Q: What is the target?

A: It is the copper resistance protein CopC from Alphaproteobacteria, possibly one domain of it. The site spans several strands and adjoining loops, mixing basic and hydrophobic side chains.

Q: The target sequence is MKPILLAGLLFLGATTAFAHSKLNTTEPADGAVLVQAPARIVLSFAKRIRLTKVRLRRGDNDAVDLDLTRHKGFATRFAIALPGRGRGLYRIEWRGLAADGHAMRGSFEFRVK

The starting 63-residue minibinder is MIKVYEDKEGYYIFYDPETGKYYKLYLGEMYEVAPSEDYTYLEELEDWEDVFEDYVEERRRQQ

This is the structural model for those sequences.
């Protein structure tokens, strides 16, 4: 019996890393656990993007749009004010326009104890 | 007010309800395109003109 299937699974992990290259890093990091909600979130992209929507969902509440009026134009880094304070799960969903005309989207989350 | 979709290939499509026309962003320009049931709704944008201006400028910067 050959463990070729396990090698294939590792290759799929590399595929997810390739998809992750569009959103390079976040602050807080995806999956982070914090003791206090940050005043801002930071989205860092591998390539320049025109960010068009960022939504915050707190726990089971309805999502709210974050203010992007200071974040017009193509850039690789966006430090966006995070409204509200409190404990719980914070989910961030974002959308943007790539320079080649494609729509881009993604999400990350963090928890505040 | 302006509805934004993506086509089957993932490109931004703008729908202007005042004219009833669809537009695609490609190669630094905006092209009128045919309506299609394959377009997937994404969002509404109030500042689409700013988005388009930024797109054109970005394409020029990359040349």
């Amino acid at each position: 019996m050959k463990p070729i299937l396990l090698a294939g699974l590792l290759f799929l992990g590399a595929t997810t890393a390739f998809a992750h290259s569009k959103l390079n890093t976040t602050e807080p990091a995806d999956g982070a656990v914090l003791v206090q909600a940050p005043a801002r979130i930071v989205l860092s992209f591998a390539k320049r993007i025109r960010l068009t929507k960022v939504r915050l969902r707190r726990g089971d509440n309805d999502a709210v749009d974050l203010d992007l009026t200071r974040h017009k134009g193509f850039a690789t880094r966006f430090a966006i004010a995070l409204p509200g304070r409190g404990r719980g799960l914070y989910r961030i969903e974002w959308r943007g326009l790539a320079a080649d005309g494609h729509a881009m989207r993604g999400s990350f989350e963090f928890r505040v104890k | 007010m302006i509805k934004v979709y993506e086509d089957k290939e993932g490109y931004y499509i703008f729908y202007d309800p005042e004219t009833g026309k669809y537009y695609k962003l490609y190669l630094g320009e905006m092209y009128e395109v045919a309506p299609s049931e394959d377009y997937t709704y994404l969002e509404e944008l109030e500042d689409w003109e700013d988005v388009f201006e930024d797109y054109v400028e970005e394409r020029r910067r990359q040349q």

How do they meet?

A: Binder G10 and Y12 pair backbones with target A103 and G101, while the binder's helix lies against target R48, R50, F74 and L97. All structures and outcomes here are computed, and none is measured.

Q: How does E6S/E58A fare in the binder?

A: It scores far below the start, with no reliable pose. Strand residue E6 and helix residue E58 lose the charges that pair with target R105 and R48; either loss could matter.

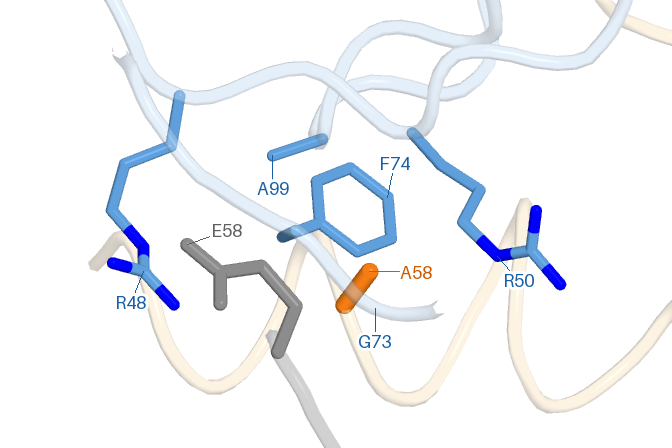
E58A overlaid on the earlier pose near target R48 and F74, with the old side chain gray, the new orange and the target blue. Each close-up shows one of several predicted models, with close polar atoms joined by dashes; the discussion ignores those that don't recur across predictions.

Q: And E9D/D54A?

A: This scores below the start and docks uncertainly. The parent's loop residue E9 hydrogen-bonds through its backbone to target H102. Its helix residue D54 forms a salt bridge with target R50 and a hydrogen bond to G73's backbone, both beyond alanine's side chain.

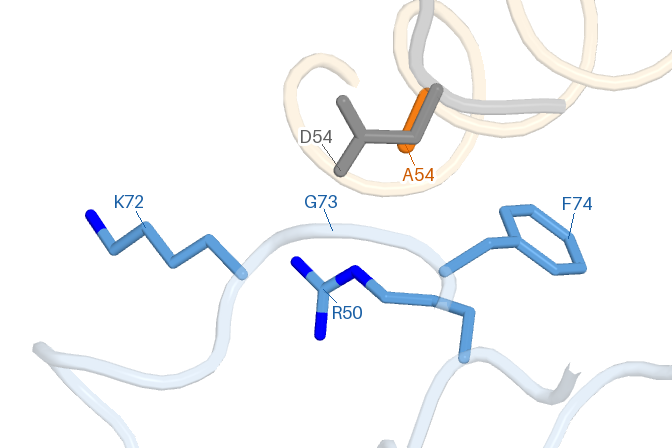
D54A beside target R50, G73 and F74.

Q: What about Y55K/R59L, both in the helix?

A: The design falls far below the start, without a dependable pose. R59 only grazes the target, but Y55 rests on target F74, L97, A99 and G101, a nonpolar patch probably ill-suited to lysine.

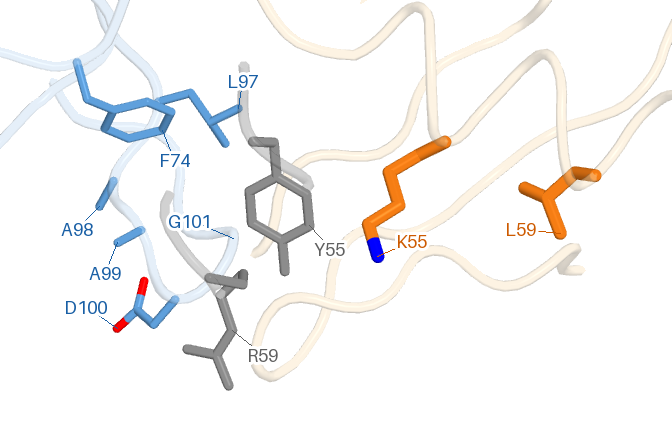
Y55K/R59L overlaid on the earlier pose near target F74, L97 and A99.

Q: Y12F/E58K?

A: It scores far below the start, and its placement is uncertain. Phenylalanine lacks the hydroxyl for Y12's hydrogen bond to target T52, and lysine puts a positive charge where E58 faces target R48.

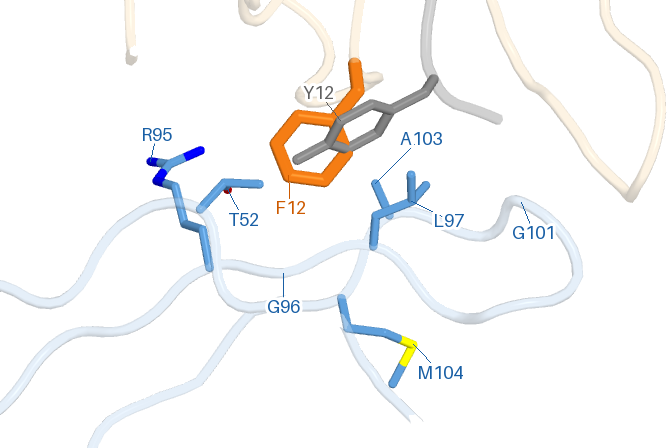
Y12F near target T52, L97 and A103.

Q: What does E6Y/I13V do?

A: It scores above the start and becomes the parent sequence. Y6 trades the salt bridge to target R105 for a hydrogen bond and packing, which suits arginine's long side chain. Strand residue 13 has no lasting target contact, though its contribution cannot be separated.

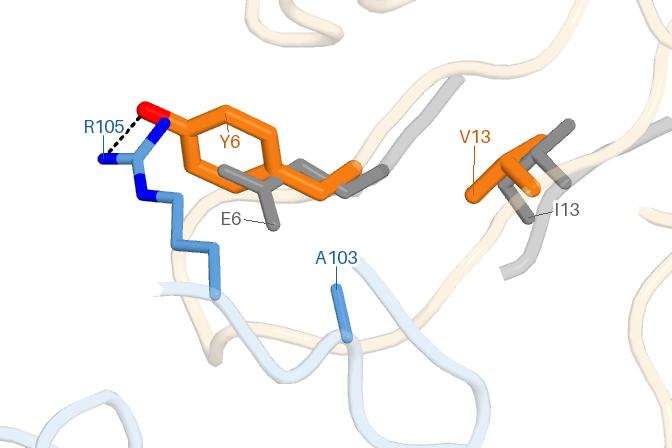
E6Y/I13V with target A103 and R105.

Q: Next, D50E/Y55F/R61K in the helix?

A: That lands below the parent sequence. E50 retains the salt bridge to target K72, and F55 extends contact from target L97 to F74, A99 and G101. However, K61 loses arginine's packing against target R48 while staying positive, and binder R59 loses a hydrogen bond to target A99.

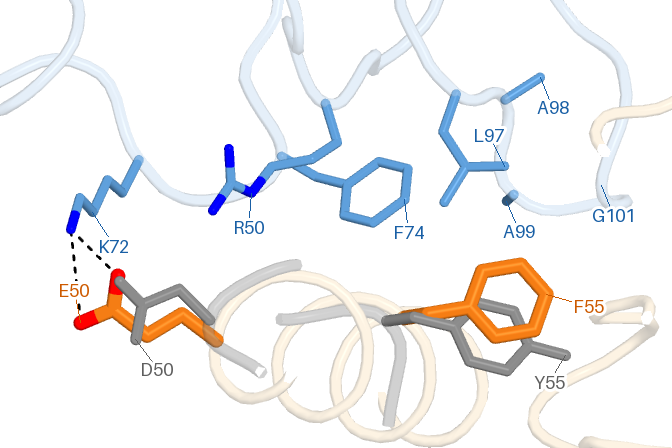
Y55F and D50E with target K72, F74 and L97.

Q: And Y55F/R61K alone?

A: It also scores below the parent sequence, so D50E is not needed for a drop. The same R48 packing and A99 hydrogen bond disappear, and binder L25 leaves target L97.

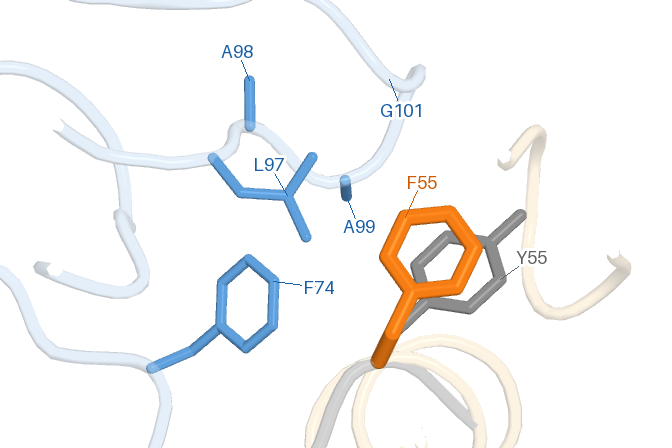
Y55F beside target F74, L97 and A99.

Q: How about K3S/D50E?

A: The score is below the parent sequence's. Strand position 3 has no persistent target contact, and the bridge to target K72 survives, so the contacts leave this unexplained.

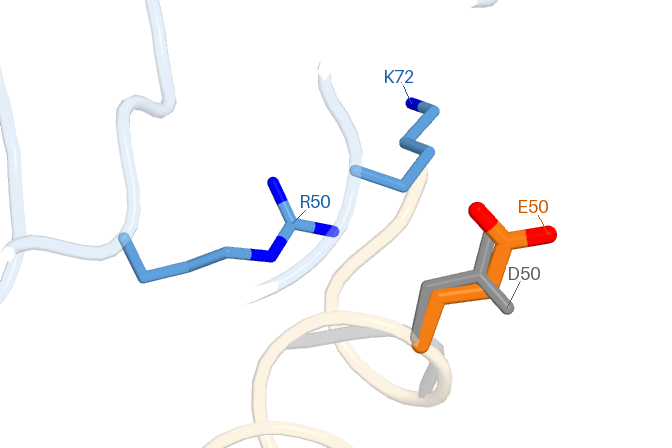
D50E near target R50 and K72, with the old binder overlaid on the new pose.

Q: V4A/Y55F?

A: It scores about level with the parent sequence, which stays. Strand position 4 is outside the interface. F55 adds contact with target A99, D100 and G101, perhaps offset by binder Y12 and R59 losing hydrogen bonds.

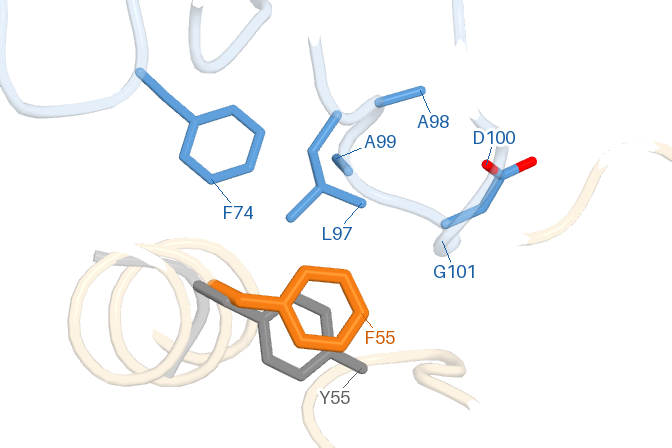
Y55F with target L97 and A99 through G101.

Q: What happens with E9Q/D47Q/R61N?

A: It drops far below the parent sequence, with no trustworthy pose. E9 hardly meets the target, but loop residue D47 bridges to target R50 and R61 leans on target R48. Removing that acid and shortening residue 61 may both cost.

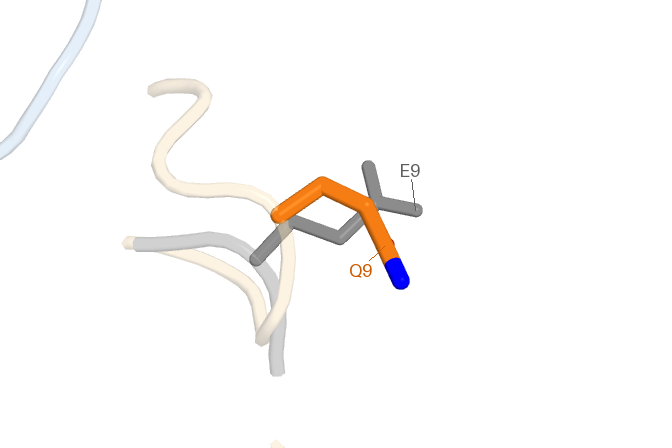
E9Q overlaid on the earlier pose, with no target residue near enough to draw.

Q: And M30Q/Y39F/D50E?

A: This scores above the parent sequence and replaces it. Strand position 30 and loop position 39 make no stable target contact. Binder D47 joins E50 in pairing with target K72, while Y12 loses hydrogen bonds to target T52 and G96. Given its earlier showings, D50E cannot simply take the credit.

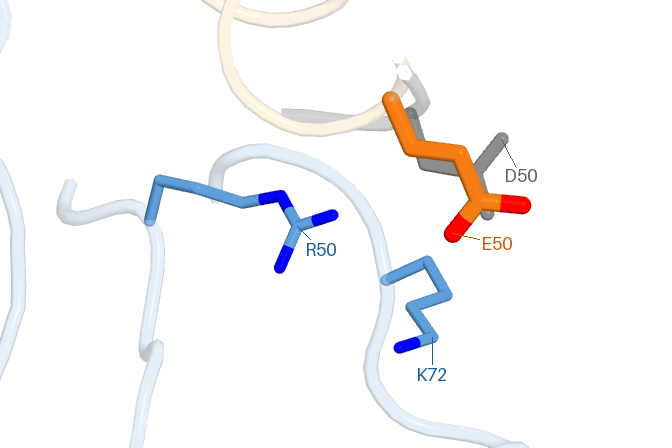
D50E beside target R50 and K72.

Q: E9F/D54S?

A: It scores far below the parent sequence. F9 loses the backbone hydrogen bond to target H102, and S54 only brushes target R50, G73 and F74. Like alanine, serine is short and uncharged, suggesting that aspartate matters here, though position 9 changes in both designs.

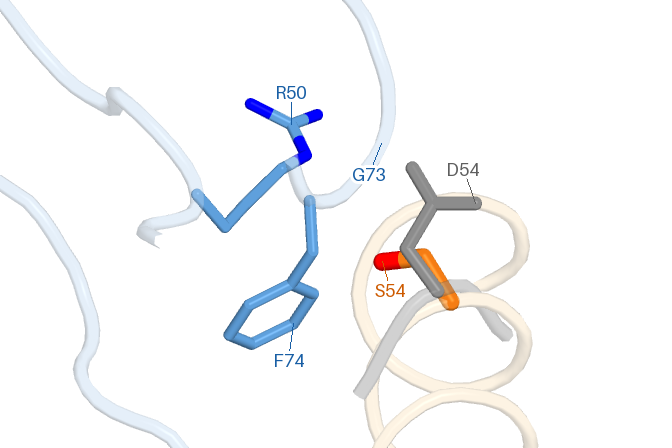
D54S near target R50, G73 and F74, with the old binder overlaid on the new pose.

Q: What about L42M/Y55F?

A: It comes out above the parent sequence, and both substitutions carry forward. On its strand, the longer M42 keeps packing against target R95, adds a backbone hydrogen bond to it and reaches A103. F55 covers target F74, L97 and A99 through G101, and binder loop residue L27 pairs backbones with target D100. The gain belongs to the combination.

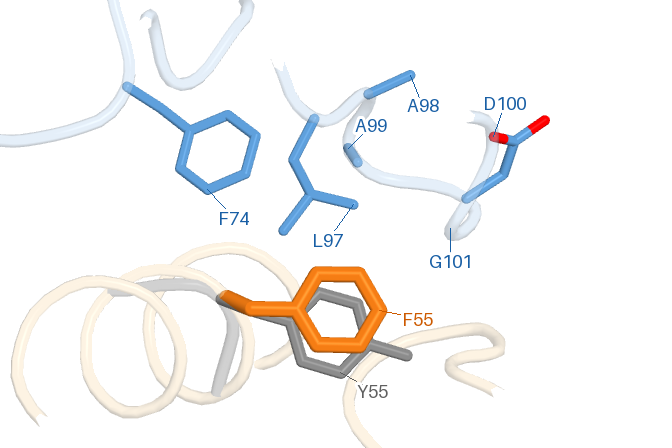
Y55F against target F74, L97 and A99 through G101.

Q: Y11N/E58A?

A: The design scores far below the parent sequence and finds no convincing pose. It removes the strand's ring lying on target G101 and H102, along with the acid facing target R48.

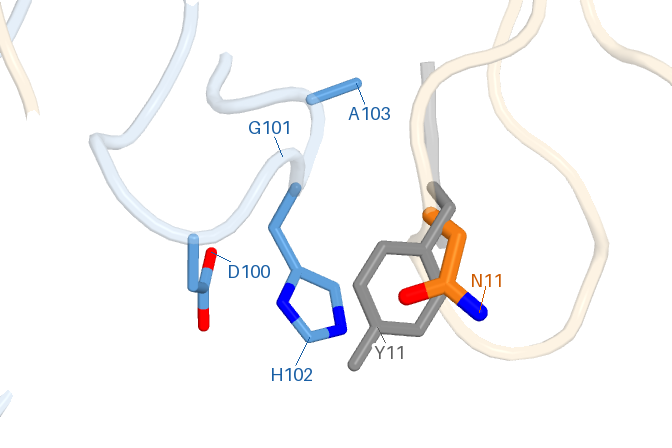
Y11N overlaid on the earlier pose near target G101 and H102.

Q: And Y11S/F55Y?

A: Its score is far below the parent sequence's. S11 scarcely reaches target H102, and Y55 retains only target F74 and L97. Binder Y12 also loses its backbone bond to target G101, so the ring at 11 may support strand pairing.

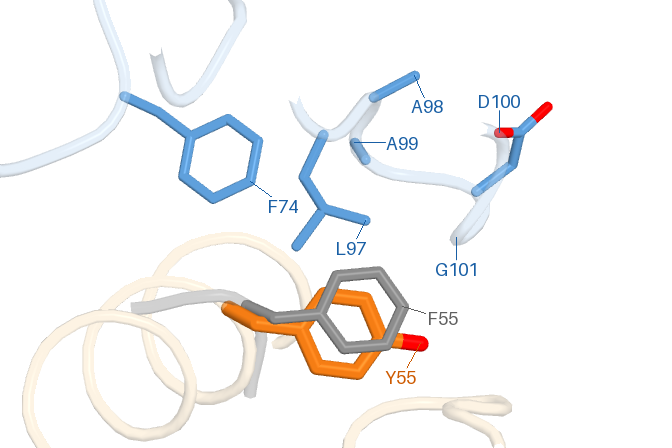
F55Y near target F74, L97 and A99.

Q: How does L27Y/E58L/R61E do?

A: It scores below the parent sequence, and the pose moves. Y27's backbone bond switches from target D100 to A99. L58 keeps touching target F74 but gives up the salt bridge to R48, which E61 takes over. Relocating the acid apparently falls short in this combination.

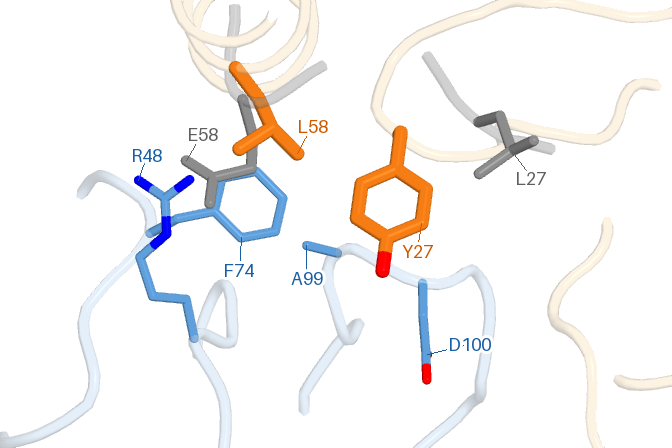
E58L and L27Y with target R48, F74, A99 and D100.

Q: L27I/M42F/E58N?

A: That sits far below the parent sequence. I27 keeps its backbone bond to target D100 but loses the packing. F42 reaches target R105 but loses the backbone bond to R95. N58 offers target R48 a hydrogen bond, probably a poor replacement for a salt bridge.

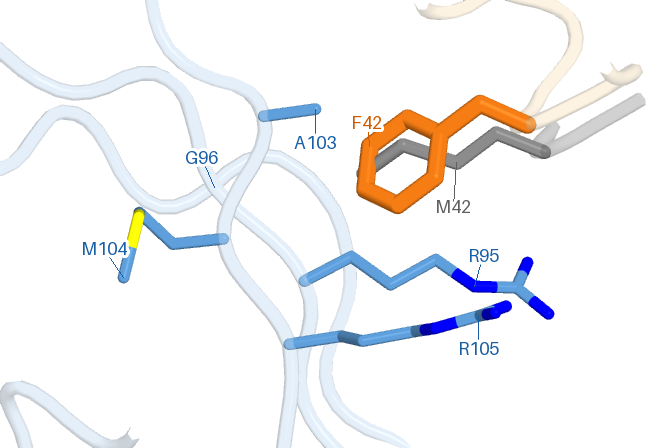
M42F near target R95, A103 and R105.

Q: What about M42Q/V51T/F55Y?

A: It scores below the parent sequence. Q42 trades its bond to target R95 for one to M104 and leaves A103. In the helix, T51 largely loses valine's packing on target R50 and T52, and Y55 leaves target F74 and D100. All three add polarity, which may loosen the packing.

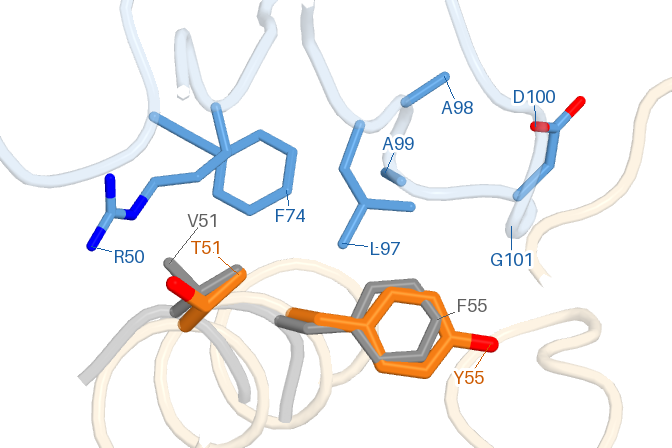
F55Y and V51T with target R50, F74 and L97.

Q: And L27F/E44R/F55L?

A: This scores far below the parent sequence. F27 preserves the contacts with target D100, but strand residue R44 loses the backbone bond to target K53, possibly through charge repulsion. The smaller L55 no longer reaches target D100 or G101.

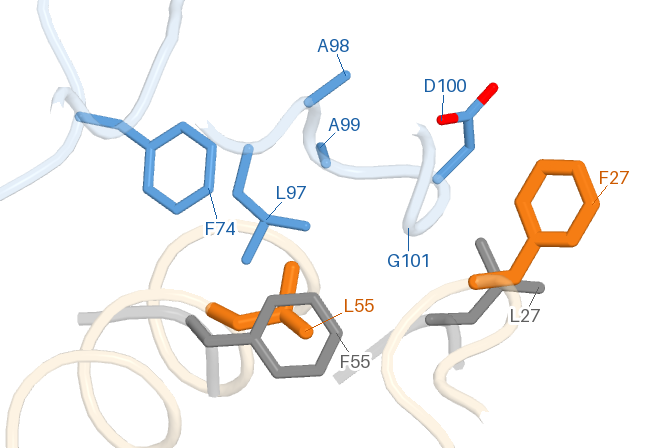
F55L and L27F with target F74, L97, D100 and G101.

Q: Which design is best overall?

A: The one combining E6Y/I13V/M30Q/Y39F/L42M/D50E/Y55F scores far above the start, with a confidently predicted interface.

Its sequence is MIKVYYDKEGYYVFYDPETGKYYKLYLGEQYEVAPSEDFTYMEELEDWEEVFEDFVEERRRQQ

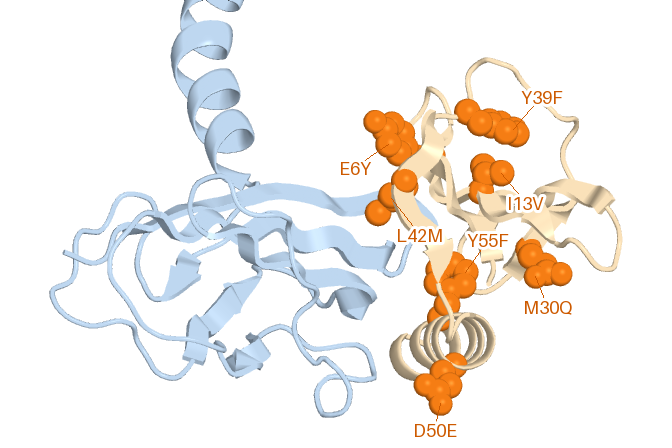
The final complex, with the target pale blue, the binder pale orange and the changed side chains as orange spheres.

Q: What does this target want from a binder?

A: The predictions favor acids facing its basic residues: binder D54 at target R50, E58 at R48, and D47 and E50 at K72. They favor aromatic rings at binder positions 6, 11, 12 and 55, lying against target R105, H102, A103, L97 and F74, supported by nonpolar L27, M42 and V51. Backbone pairing with target G101, A103 and K53 persists in the best design.

They disfavor removing the acid at 54 or 58, shrinking Y11, replacing R61, or putting a positive charge at 44 or 55. Every design combines substitutions, so these preferences are inferred, and both D50E and Y55F fare differently depending on what accompanies them.